# Pairing a Small Protein with an Exposed Strand on a Histone Deacetylase Domain

The target is a histone deacetylase domain-containing protein from Metazoa; enzymes of this family are best known for removing acetyl groups from lysine side chains. The binder is a minibinder of 74 residues. Every structure and every change in binding described here was computed, and none was measured.

The site poses a mixed chemical problem. At its centre runs a target strand, Trp133 to Asn136, whose backbone can pair with a strand from a binder. Around it lie greasy patches: Trp16, then Ile45, Phe48 and Leu49 on one helix, and Ala124, Ala128 and Ile158 on others. Lys41 and Lys44 add positive charge at one edge, while a glycine-rich loop leads to Phe141 and His142 at another. A binder must therefore match backbone, grease and charge at once.

Target sequence: MPHETQLYEDIPTSRWPIVYSTDYNITFIGLEKLHPFDSGKWGKIINFLRDEKLITDDTIVTAKEATEDDLLVVHTRRYINKLKWSFVVATITEIPPLVLLPNFLVQRRVLKPLRTQTGGTIMAGKLAIERGWAINVGGGFHHCSSDKGGGFCAYADITLAIKVKLRKITEKNTISDYCSRL

Starting binder sequence: SLREQLERLKEELIDDLGPDASDEERRDYNRGIDVLKRIVDSLDDSTDVEFVVFLGNIPVRFLIRNGRLRIIRD

Modelled complex:
Amino acid sequence: MPHETQLYEDIPTSRWPIVYSTDYNITFIGLEKLHPFDSGKWGKIINFLRDEKLITDDTIVTAKEATEDDLLVVHTRRYINKLKWSFVVATITEIPPLVLLPNFLVQRRVLKPLRTQTGGTIMAGKLAIERGWAINVGGGFHHCSSDKGGGFCAYADITLAIKVKLRKITEKNTISDYCSRL
Amino acid sequence: SLREQLERLKEELIDDLGPDASDEERRDYNRGIDVLKRIVDSLDDSTDVEFVVFLGNIPVRFLIRNGRLRIIRD
């Protein structure tokens, strides 16, 4: 079945395609100080861009949380259901203390920010087709078994950005039309 | 420095665009690279960060770790 994401929105041509949300930030019980989740650095990037007058609070493209239906374009339901368990999240993120927290906090303070970053990458992918470039100030999850600080990938955000776009294009255009544009 | 590393990668990124790109595509592409340069200038040598850039239809993961900039293509 084709998928029609609710993440896409049109922005005025005067706005730069820079995507961000303060909801990306995992700022809970010192988790923000763990190297892979030091999300304060994204805020510093945004502040710098604002100080350079490249964006404003009114012109930044605010990311939306990817929905379960968005995630299922790439991920299996079995995998999505496994993420409901804190020990799975702790294993994937390599933060063992998460098993000690009430599950609702892990879901709200860890996974929801990660879904929001995923939504940001999906939106950036759409904007880049229209504008020639886009930046998500966040995301960039990858499986990094060779990287000691990597492998914190709960969601395949870049693959989702490509596949969600393909599902929408296929609904409106043939597969051959999409291939000829690649 | 991170800026020097990005300048070396800039040639690779521009080559990815190819010889058939229109003037508008080149301008948009270079605008994206200029924004990346400003972002890199905002970071100190101890900053570790990862974010996503799309240049045209090409997603690029920018990874900065231990003062080293890497681009990772899907």

The starting design met this surface with its second helix and first two strands. The backbones of binder residues Val52, Phe54 and Gly56 were modelled hydrogen-bonding with those of target Asn136, Ala134 and Gly132. The Phe54 side chain sat among target Thr121, Ala124, Gly125, Ala128 and Ala161. In each round below, mutations were made to the parent, meaning the best design so far.

## Round 1: G32S and L43M

G32S lies in the binder's second helix and L43M in the loop that follows it. Together they sharply decreased predicted affinity, and the parent was kept. Gly32 had made only slight contact with target Trp133, whereas Ser32 packed against it. Leu43 had rested on target Ile45, a contact that Met43 largely lost. Binder Glu50 and Val52 also lost their contacts with the glycine loop. The weaker greasy contact at Ile45 may have contributed, but the pair cannot be separated.

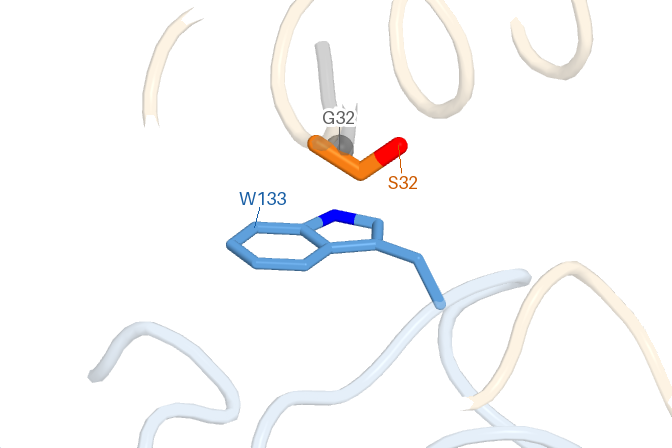
G32S beside target Trp133, with the old side chain in gray, the new one in orange and the target residue in blue. Here and below, any dashes link polar atoms that lie close in one sampled model; only those that persist from model to model count as bonds in the text.

## Round 2: S42N and R61H

S42N sits at the end of helix 2, and R61H on the second strand. With both in place predicted affinity dropped steeply, so neither was carried forward. Residue 42 packed against target Phe48 before and after. Arg61 had lain along target Gly140, His142 and Ile158, its side chain hydrogen-bonded to the backbone of Phe141. His61 kept Gly140 and His142 and hydrogen-bonded to both, but lost Ile158 and the bond to Phe141. Histidine is shorter than arginine, which may explain the lost reach, although S42N could have played a part.

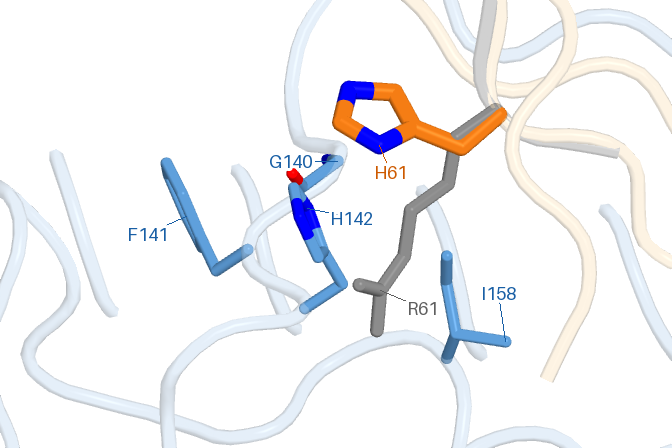
R61H with target Gly140, Phe141, His142 and Ile158.

## Round 3: D28A and P59A

D28A removed a charge from helix 2, and P59A trimmed a proline on strand 2. Predicted affinity hardly changed, and the parent stayed as it was. Asp28 had packed against target Arg131 and Gly132; Ala28 kept only the glycine. Pro59 had rested on target Ile158 and Ile162, while Ala59 made just a light contact with Ile158. Arg61 also lost its hydrogen bond to the Phe141 backbone. These losses might have been expected to cost something, and the contacts do not show what offset them.

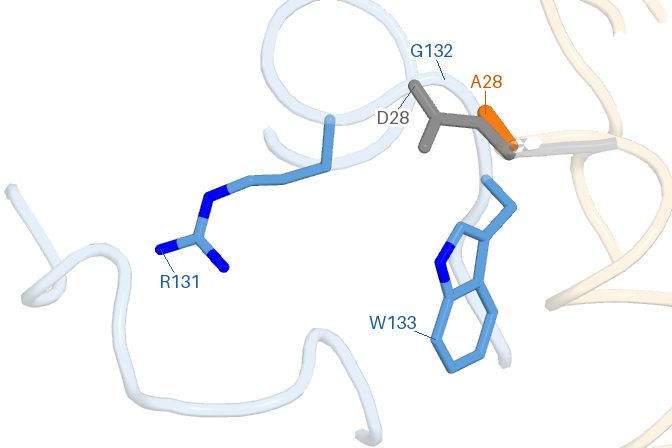
D28A near target Arg131, Gly132 and Trp133.

## Round 4: F51Y

This mutation added a single hydroxyl group to an aromatic ring on the binder's first strand. Predicted affinity decreased greatly, and Phe51 was retained. The phenylalanine had packed against target Ile135 and Val137. Tyr51 made only light contacts, spread over Trp42, Ile135, Asn136, Val137, Gly138 and Gly139. Nearby, Arg61 exchanged its hydrogen bond to the Phe141 backbone for one to His142. The likeliest reason is polarity: a hydroxyl group gains little beside isoleucine and valine.

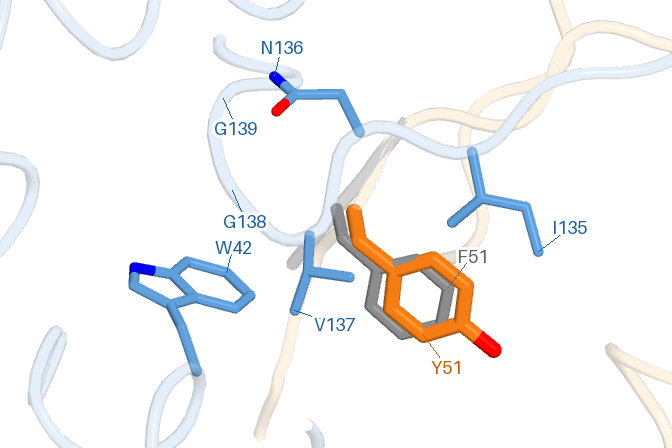
F51Y with target Trp42, Ile135, Asn136, Val137, Gly138 and Gly139.

## Round 5: L43R and I72L

L43R placed a positive charge in the loop after helix 2, and I72L exchanged one greasy residue for another on the third strand. The double mutant suffered a large decrease in predicted affinity and was set aside. Leu43 had packed against target Ile45; Arg43 held no lasting contact with the target. Residue 72 had none in either form. Elsewhere, Asp28 lost Gly132 and Arg61 lost its bond to the Phe141 backbone. A charged side chain is a poor substitute for leucine beside isoleucine, which probably mattered here, though I72L was not tested alone.

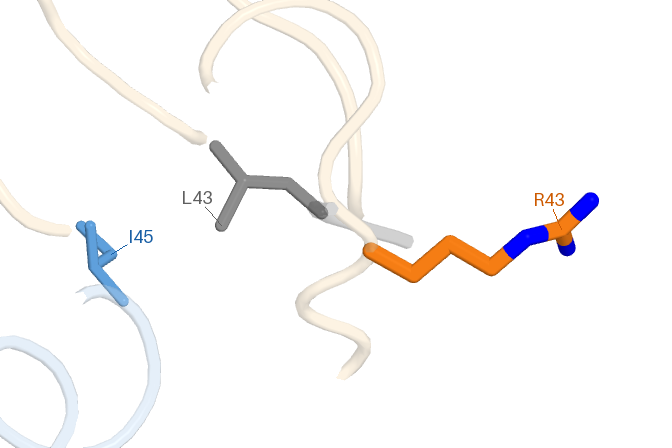
L43R near target Ile45.

## Round 6: N57Y

Residue 57 lies in the loop between the binder's first two strands, where N57Y replaced a small polar side chain with a large aromatic one. Predicted affinity decreased, and the parent kept its asparagine. Both residues packed against target Ile129, so the local contact survived. Binder Arg31 gained a contact with Trp133, while Arg61 lost its contact with His142. Tyrosine's bulk may have been awkward in this loop, but the contacts give only weak support for that reading.

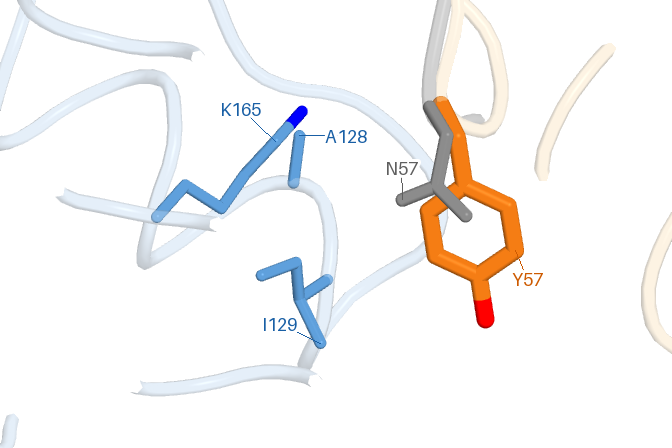
N57Y with target Ala128, Ile129 and Lys165.

## Round 7: D48Q

D48Q exchanged an acid for a neutral amide in the loop leading into strand 1. The result was a decrease in predicted affinity, and Asp48 stayed. The binder's backbone at Asp48 had hydrogen-bonded to target Lys41. With Gln48 that bond was gone, leaving slight contacts with Pro36 and Lys41. Glu50 also lost its contact with Gly140, and Arg61 its bond to the Phe141 backbone. Losing a negative charge close to a lysine offers a plausible reason.

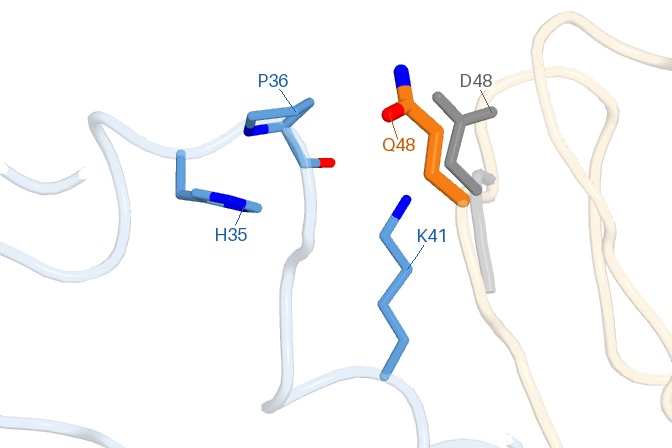
D48Q near target His35, Pro36 and Lys41.

## Round 8: R31Y and T47A

R31Y changed a long charged residue on helix 2 into an aromatic one, and T47A shortened a side chain in the loop before strand 1. Predicted affinity went down, and the parent was unchanged. Arg31 had only brushed target Trp133, whereas Tyr31 packed against Trp16. That gain came as neighbouring Val35 lost both Trp16 and Trp133. Thr47 had rested on target Lys41, and Ala47 no longer reached the target. Tyr31 may simply have taken over surface that Val35 had covered, but the share due to T47A is unknown.

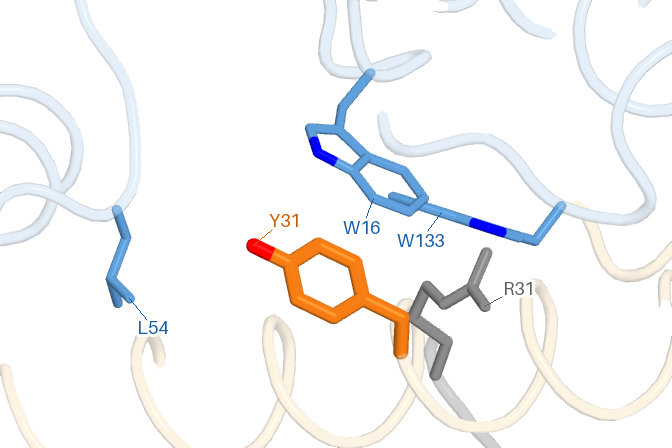
R31Y with target Trp16, Leu54 and Trp133.

## Round 9: L36A

L36A cut back a greasy side chain on helix 2. Predicted affinity increased, and the mutation was carried forward in a new parent. Residue 36 itself touched target Ile135 only lightly, both as leucine and as alanine. The changes appeared around it: Arg31 now packed against Trp16 and Trp133, and Glu50 formed a salt bridge with Lys41. In exchange, Glu50 lost Gly140, and Val52 lost Thr121 and Gly139. A smaller side chain may have relieved crowding, but this is an inference from size alone.

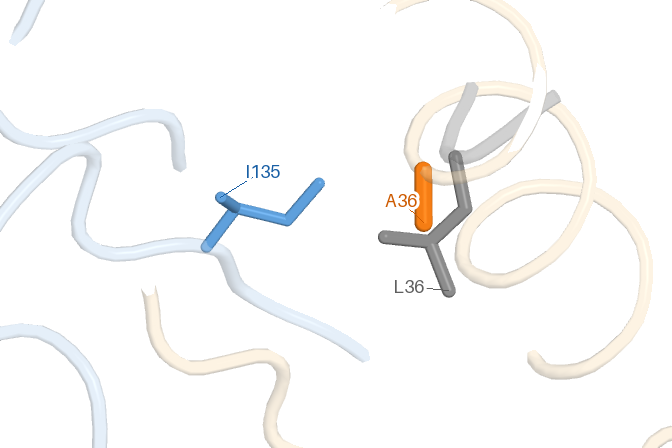
L36A near target Ile135.

## Round 10: V52P and N57D

V52P put a proline into the strand that pairs with the target, and N57D placed an acid in the loop beyond it. Predicted affinity fell by a large margin, leaving the L36A parent in place. Pro52 kept the backbone hydrogen bond with Asn136 and even packed against more of the target, including Thr121, Gly139 and Gly140 as well as Ile158. Asp57 gained a salt bridge with target Arg181. Yet Glu50 lost both its salt bridge with Lys41 and its backbone hydrogen bond to Trp42. Proline is rigid and often disturbs strands, a possible cause that this pair could not isolate.

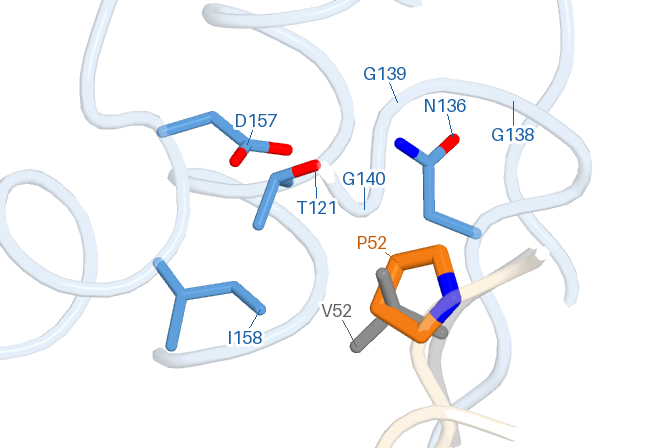
V52P with target Thr121, Asn136, Gly138, Gly139, Gly140, Asp157 and Ile158.

## Round 11: D28A and V60L

D28A, already seen beside P59A, was now combined with V60L, a slight enlargement on strand 2. Predicted affinity rose, and both mutations joined L36A in the new parent. Residue 28 packed against target Gly132 as aspartate and as alanine. Residue 60 had no lasting contact with the target in either form. The interface therefore does not explain the gain. Leucine might have improved packing within the binder, but the contacts listed at the target cannot confirm it, and the two mutations were not separated.

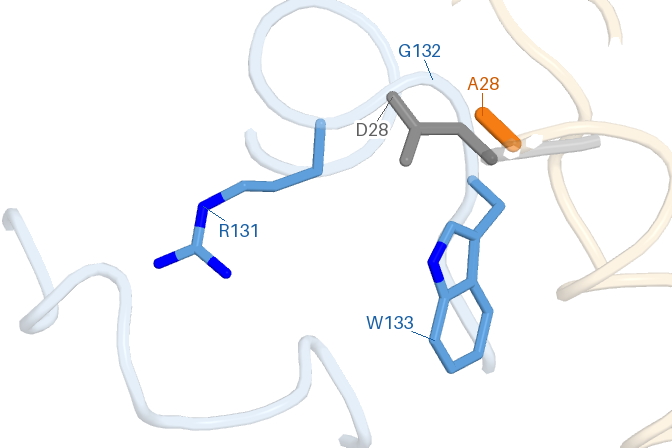
D28A near target Arg131, Gly132 and Trp133, in the L36A background.

## Round 12: V52P and D74N

V52P was paired this time with D74N, which neutralized an acid at the binder's C-terminal end. Predicted affinity decreased, and the parent was retained. Pro52 again kept its backbone bond with Asn136 and packed against Thr121, Asn136, Gly140 and Ile158. Asn74 packed against Ile158, which Asp74 had touched only slightly. Against these gains, Thr47 lost a hydrogen bond to Lys44, and the backbone of Glu50 lost its bond to Trp42. The rigidity of proline could again be responsible, with D74N still unresolved.

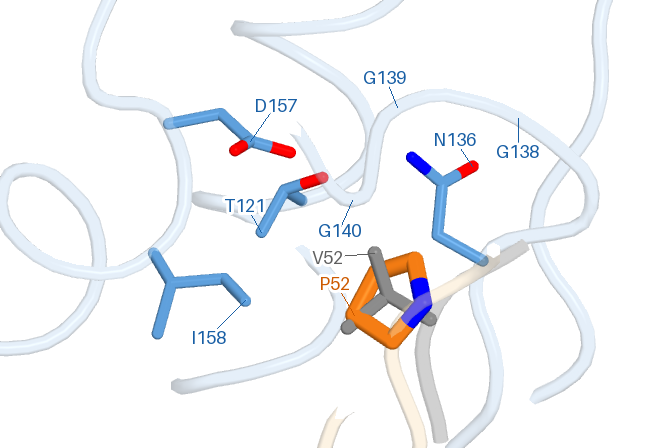
V52P with target Thr121, Asn136, Gly138, Gly139, Gly140, Asp157 and Ile158, in the design that also carries D74N.

## Round 13: D74N

Here D74N was made alone. Predicted affinity stayed about level, and the parent kept Asp74. The aspartate had made a slight contact with target Ile158, and the asparagine made none that lasted. A weak contact at the edge of the interface was probably worth little, whichever of the two side chains supplied it.

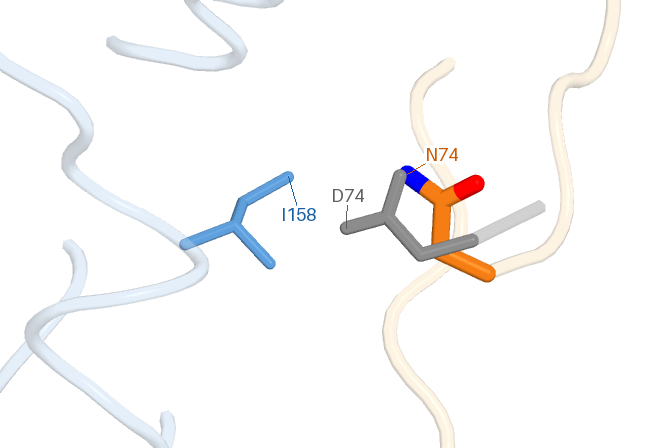
D74N near target Ile158.

## Round 14: V52P

V52P was now made by itself on strand 1. Predicted affinity dropped markedly, and Val52 remained in the parent. Pro52 preserved the backbone hydrogen bond with Asn136 and widened its own contacts to Thr121, Asn136 and Gly140, alongside Ile158. The losses lay elsewhere: Arg31 left Trp16, Arg38 left Phe48, and Thr47 lost its hydrogen bond to Lys44. With no companion mutation, the decrease belongs to the proline, whose rigidity may have shifted the binder as a whole.

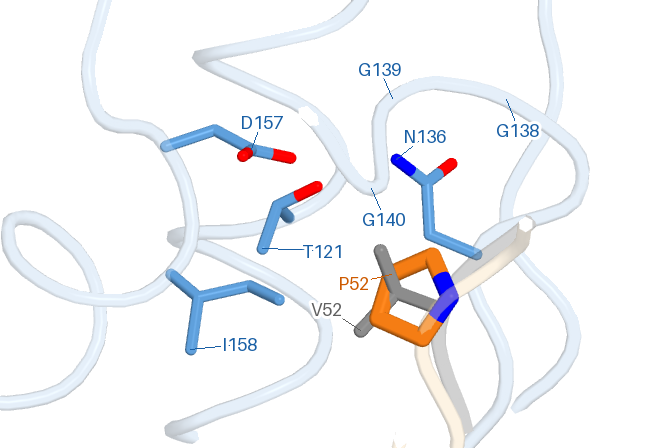
V52P alone, with target Thr121, Asn136, Gly138, Gly139, Gly140, Asp157 and Ile158.

## Round 15: T47D

T47D introduced an acid into the loop facing the target's lysines. Predicted affinity was essentially unchanged, and the parent kept threonine. Thr47 had packed against Lys41 and hydrogen-bonded to Lys44. Asp47 packed against Lys44 and formed a salt bridge with it, as did the binder's own Asp44. At the same time, binder Arg65 came close to Lys41, setting like charges near each other. The new attraction may have been offset by that repulsion and by the lost contact with Lys41.

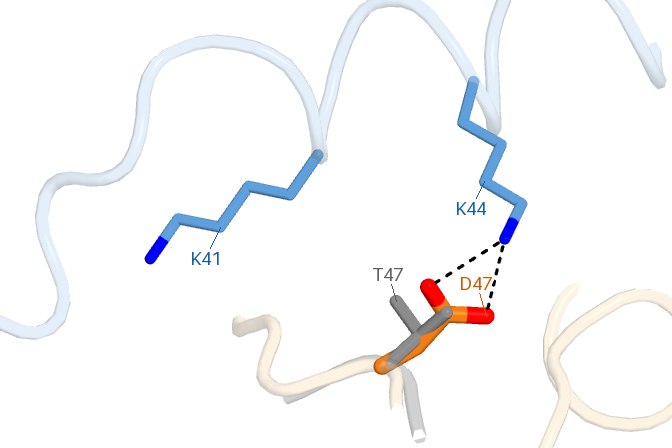
T47D with target Lys41 and Lys44.

## Round 16: T47D and E50P

T47D was combined with E50P, which replaced an acid on strand 1 with proline. Predicted affinity decreased, and neither mutation was kept. Asp47 again made a salt bridge with Lys44. Pro50 held the backbone hydrogen bond to Trp42 and packed against Trp42 and Phe141, but the salt bridge between Glu50 and Lys41 was gone. Phe51 also lost Ile45. Since T47D alone had been neutral, E50P is the likelier source of the loss, perhaps through the missing charge.

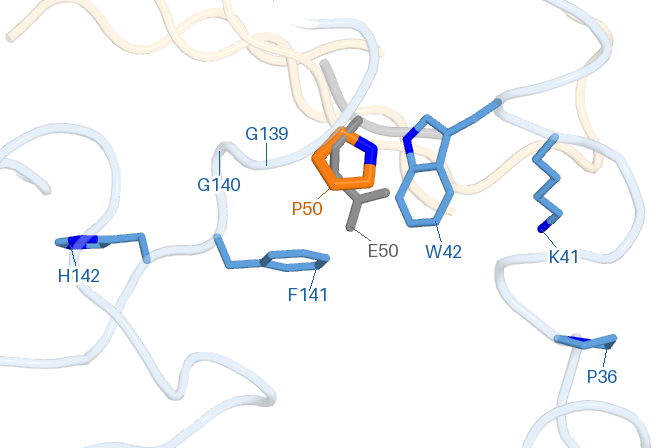
E50P with target Pro36, Lys41, Trp42, Gly139, Gly140, Phe141 and His142, in the design that also carries T47D.

## Round 17: E24A and E50P

E50P was joined here by E24A, on a part of helix 2 away from the target. Predicted affinity decreased strongly, and the parent stood. Residue 24 had no lasting contact with the target in either form. Pro50 packed against Phe37 and Trp42 and kept the backbone bond to Trp42, but once more gave up the salt bridge with Lys41. Phe51 lost Ile45, and Thr47 its hydrogen bond to Lys44. The lost charge pairing is again a reasonable suspect, though E24A may have contributed unseen.

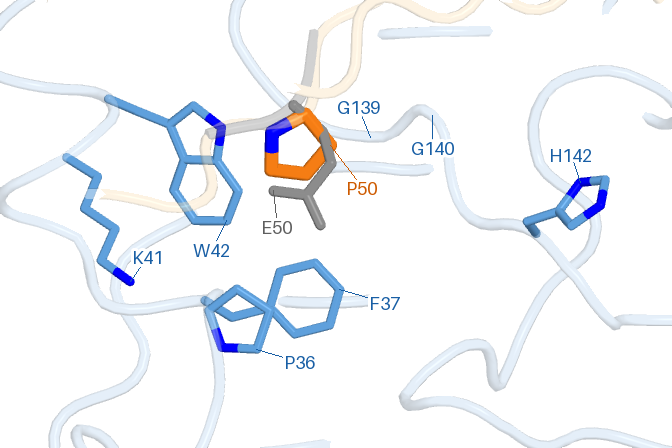
E50P with target Pro36, Phe37, Lys41, Trp42, Gly139, Gly140 and His142, in the design that also carries E24A.

## The best design

The best design was the parent that emerged from round 11, carrying D28A, L36A and V60L. Its predicted affinity was far higher than that of the starting design, and its interface was modelled with confidence. Whether it binds in reality is unknown.

Final binder sequence: SLREQLERLKEELIDDLGPDASDEERRAYNRGIDVAKRIVDSLDDSTDVEFVVFLGNIPLRFLIRNGRLRIIRD

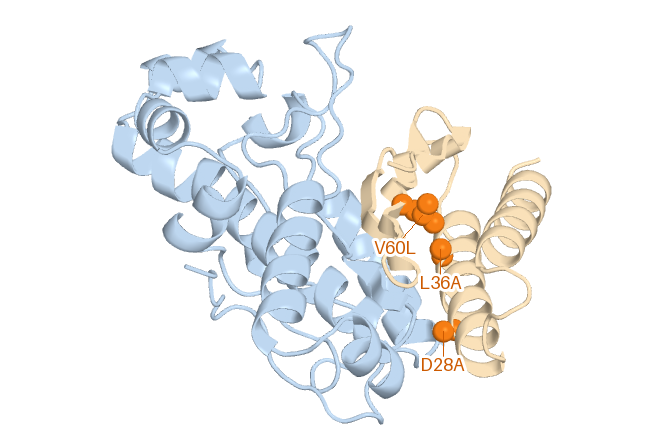
The whole final complex, with the target in pale blue, the binder in pale orange and the side chains changed by D28A, L36A and V60L as orange spheres.

## What this target wants from a binder

The predictions favor a binder strand that pairs with target residues 132 to 136 and keeps a flexible, greasy residue at position 52. Valine served there, and proline lowered predicted affinity in every test, including alone. Position 51 favors a purely greasy aromatic: phenylalanine outperformed tyrosine. Phe54 fills the alanine-lined pocket in the model, but no alternative was tried.

Leucine at 43 suits Ile45. Methionine and arginine both accompanied large decreases, each with a partner mutation that leaves some doubt. Near the lysines, acids look useful. Asp48 was preferred to glutamine, and Glu50 to proline, though the latter was tested only in pairs. Position 47 accepted threonine or aspartate equally well, so added charge is not a gain in itself.

Arginine at 61 appears to suit the glycine loop and His142 better than histidine, again with a companion mutation clouding the test. In the loop at 57, asparagine was favored over tyrosine. On helix 2, small residues at 28 and 36 are compatible with the best prediction. Only L36A was shown to help by itself; the benefit of D28A cannot be separated from that of V60L.

The main things to avoid are proline in the pairing strand, polar groups against the greasy patches, and judging a mutation by its own contacts alone. Pro52 touched more of the target than Val52 did, and still lowered predicted affinity.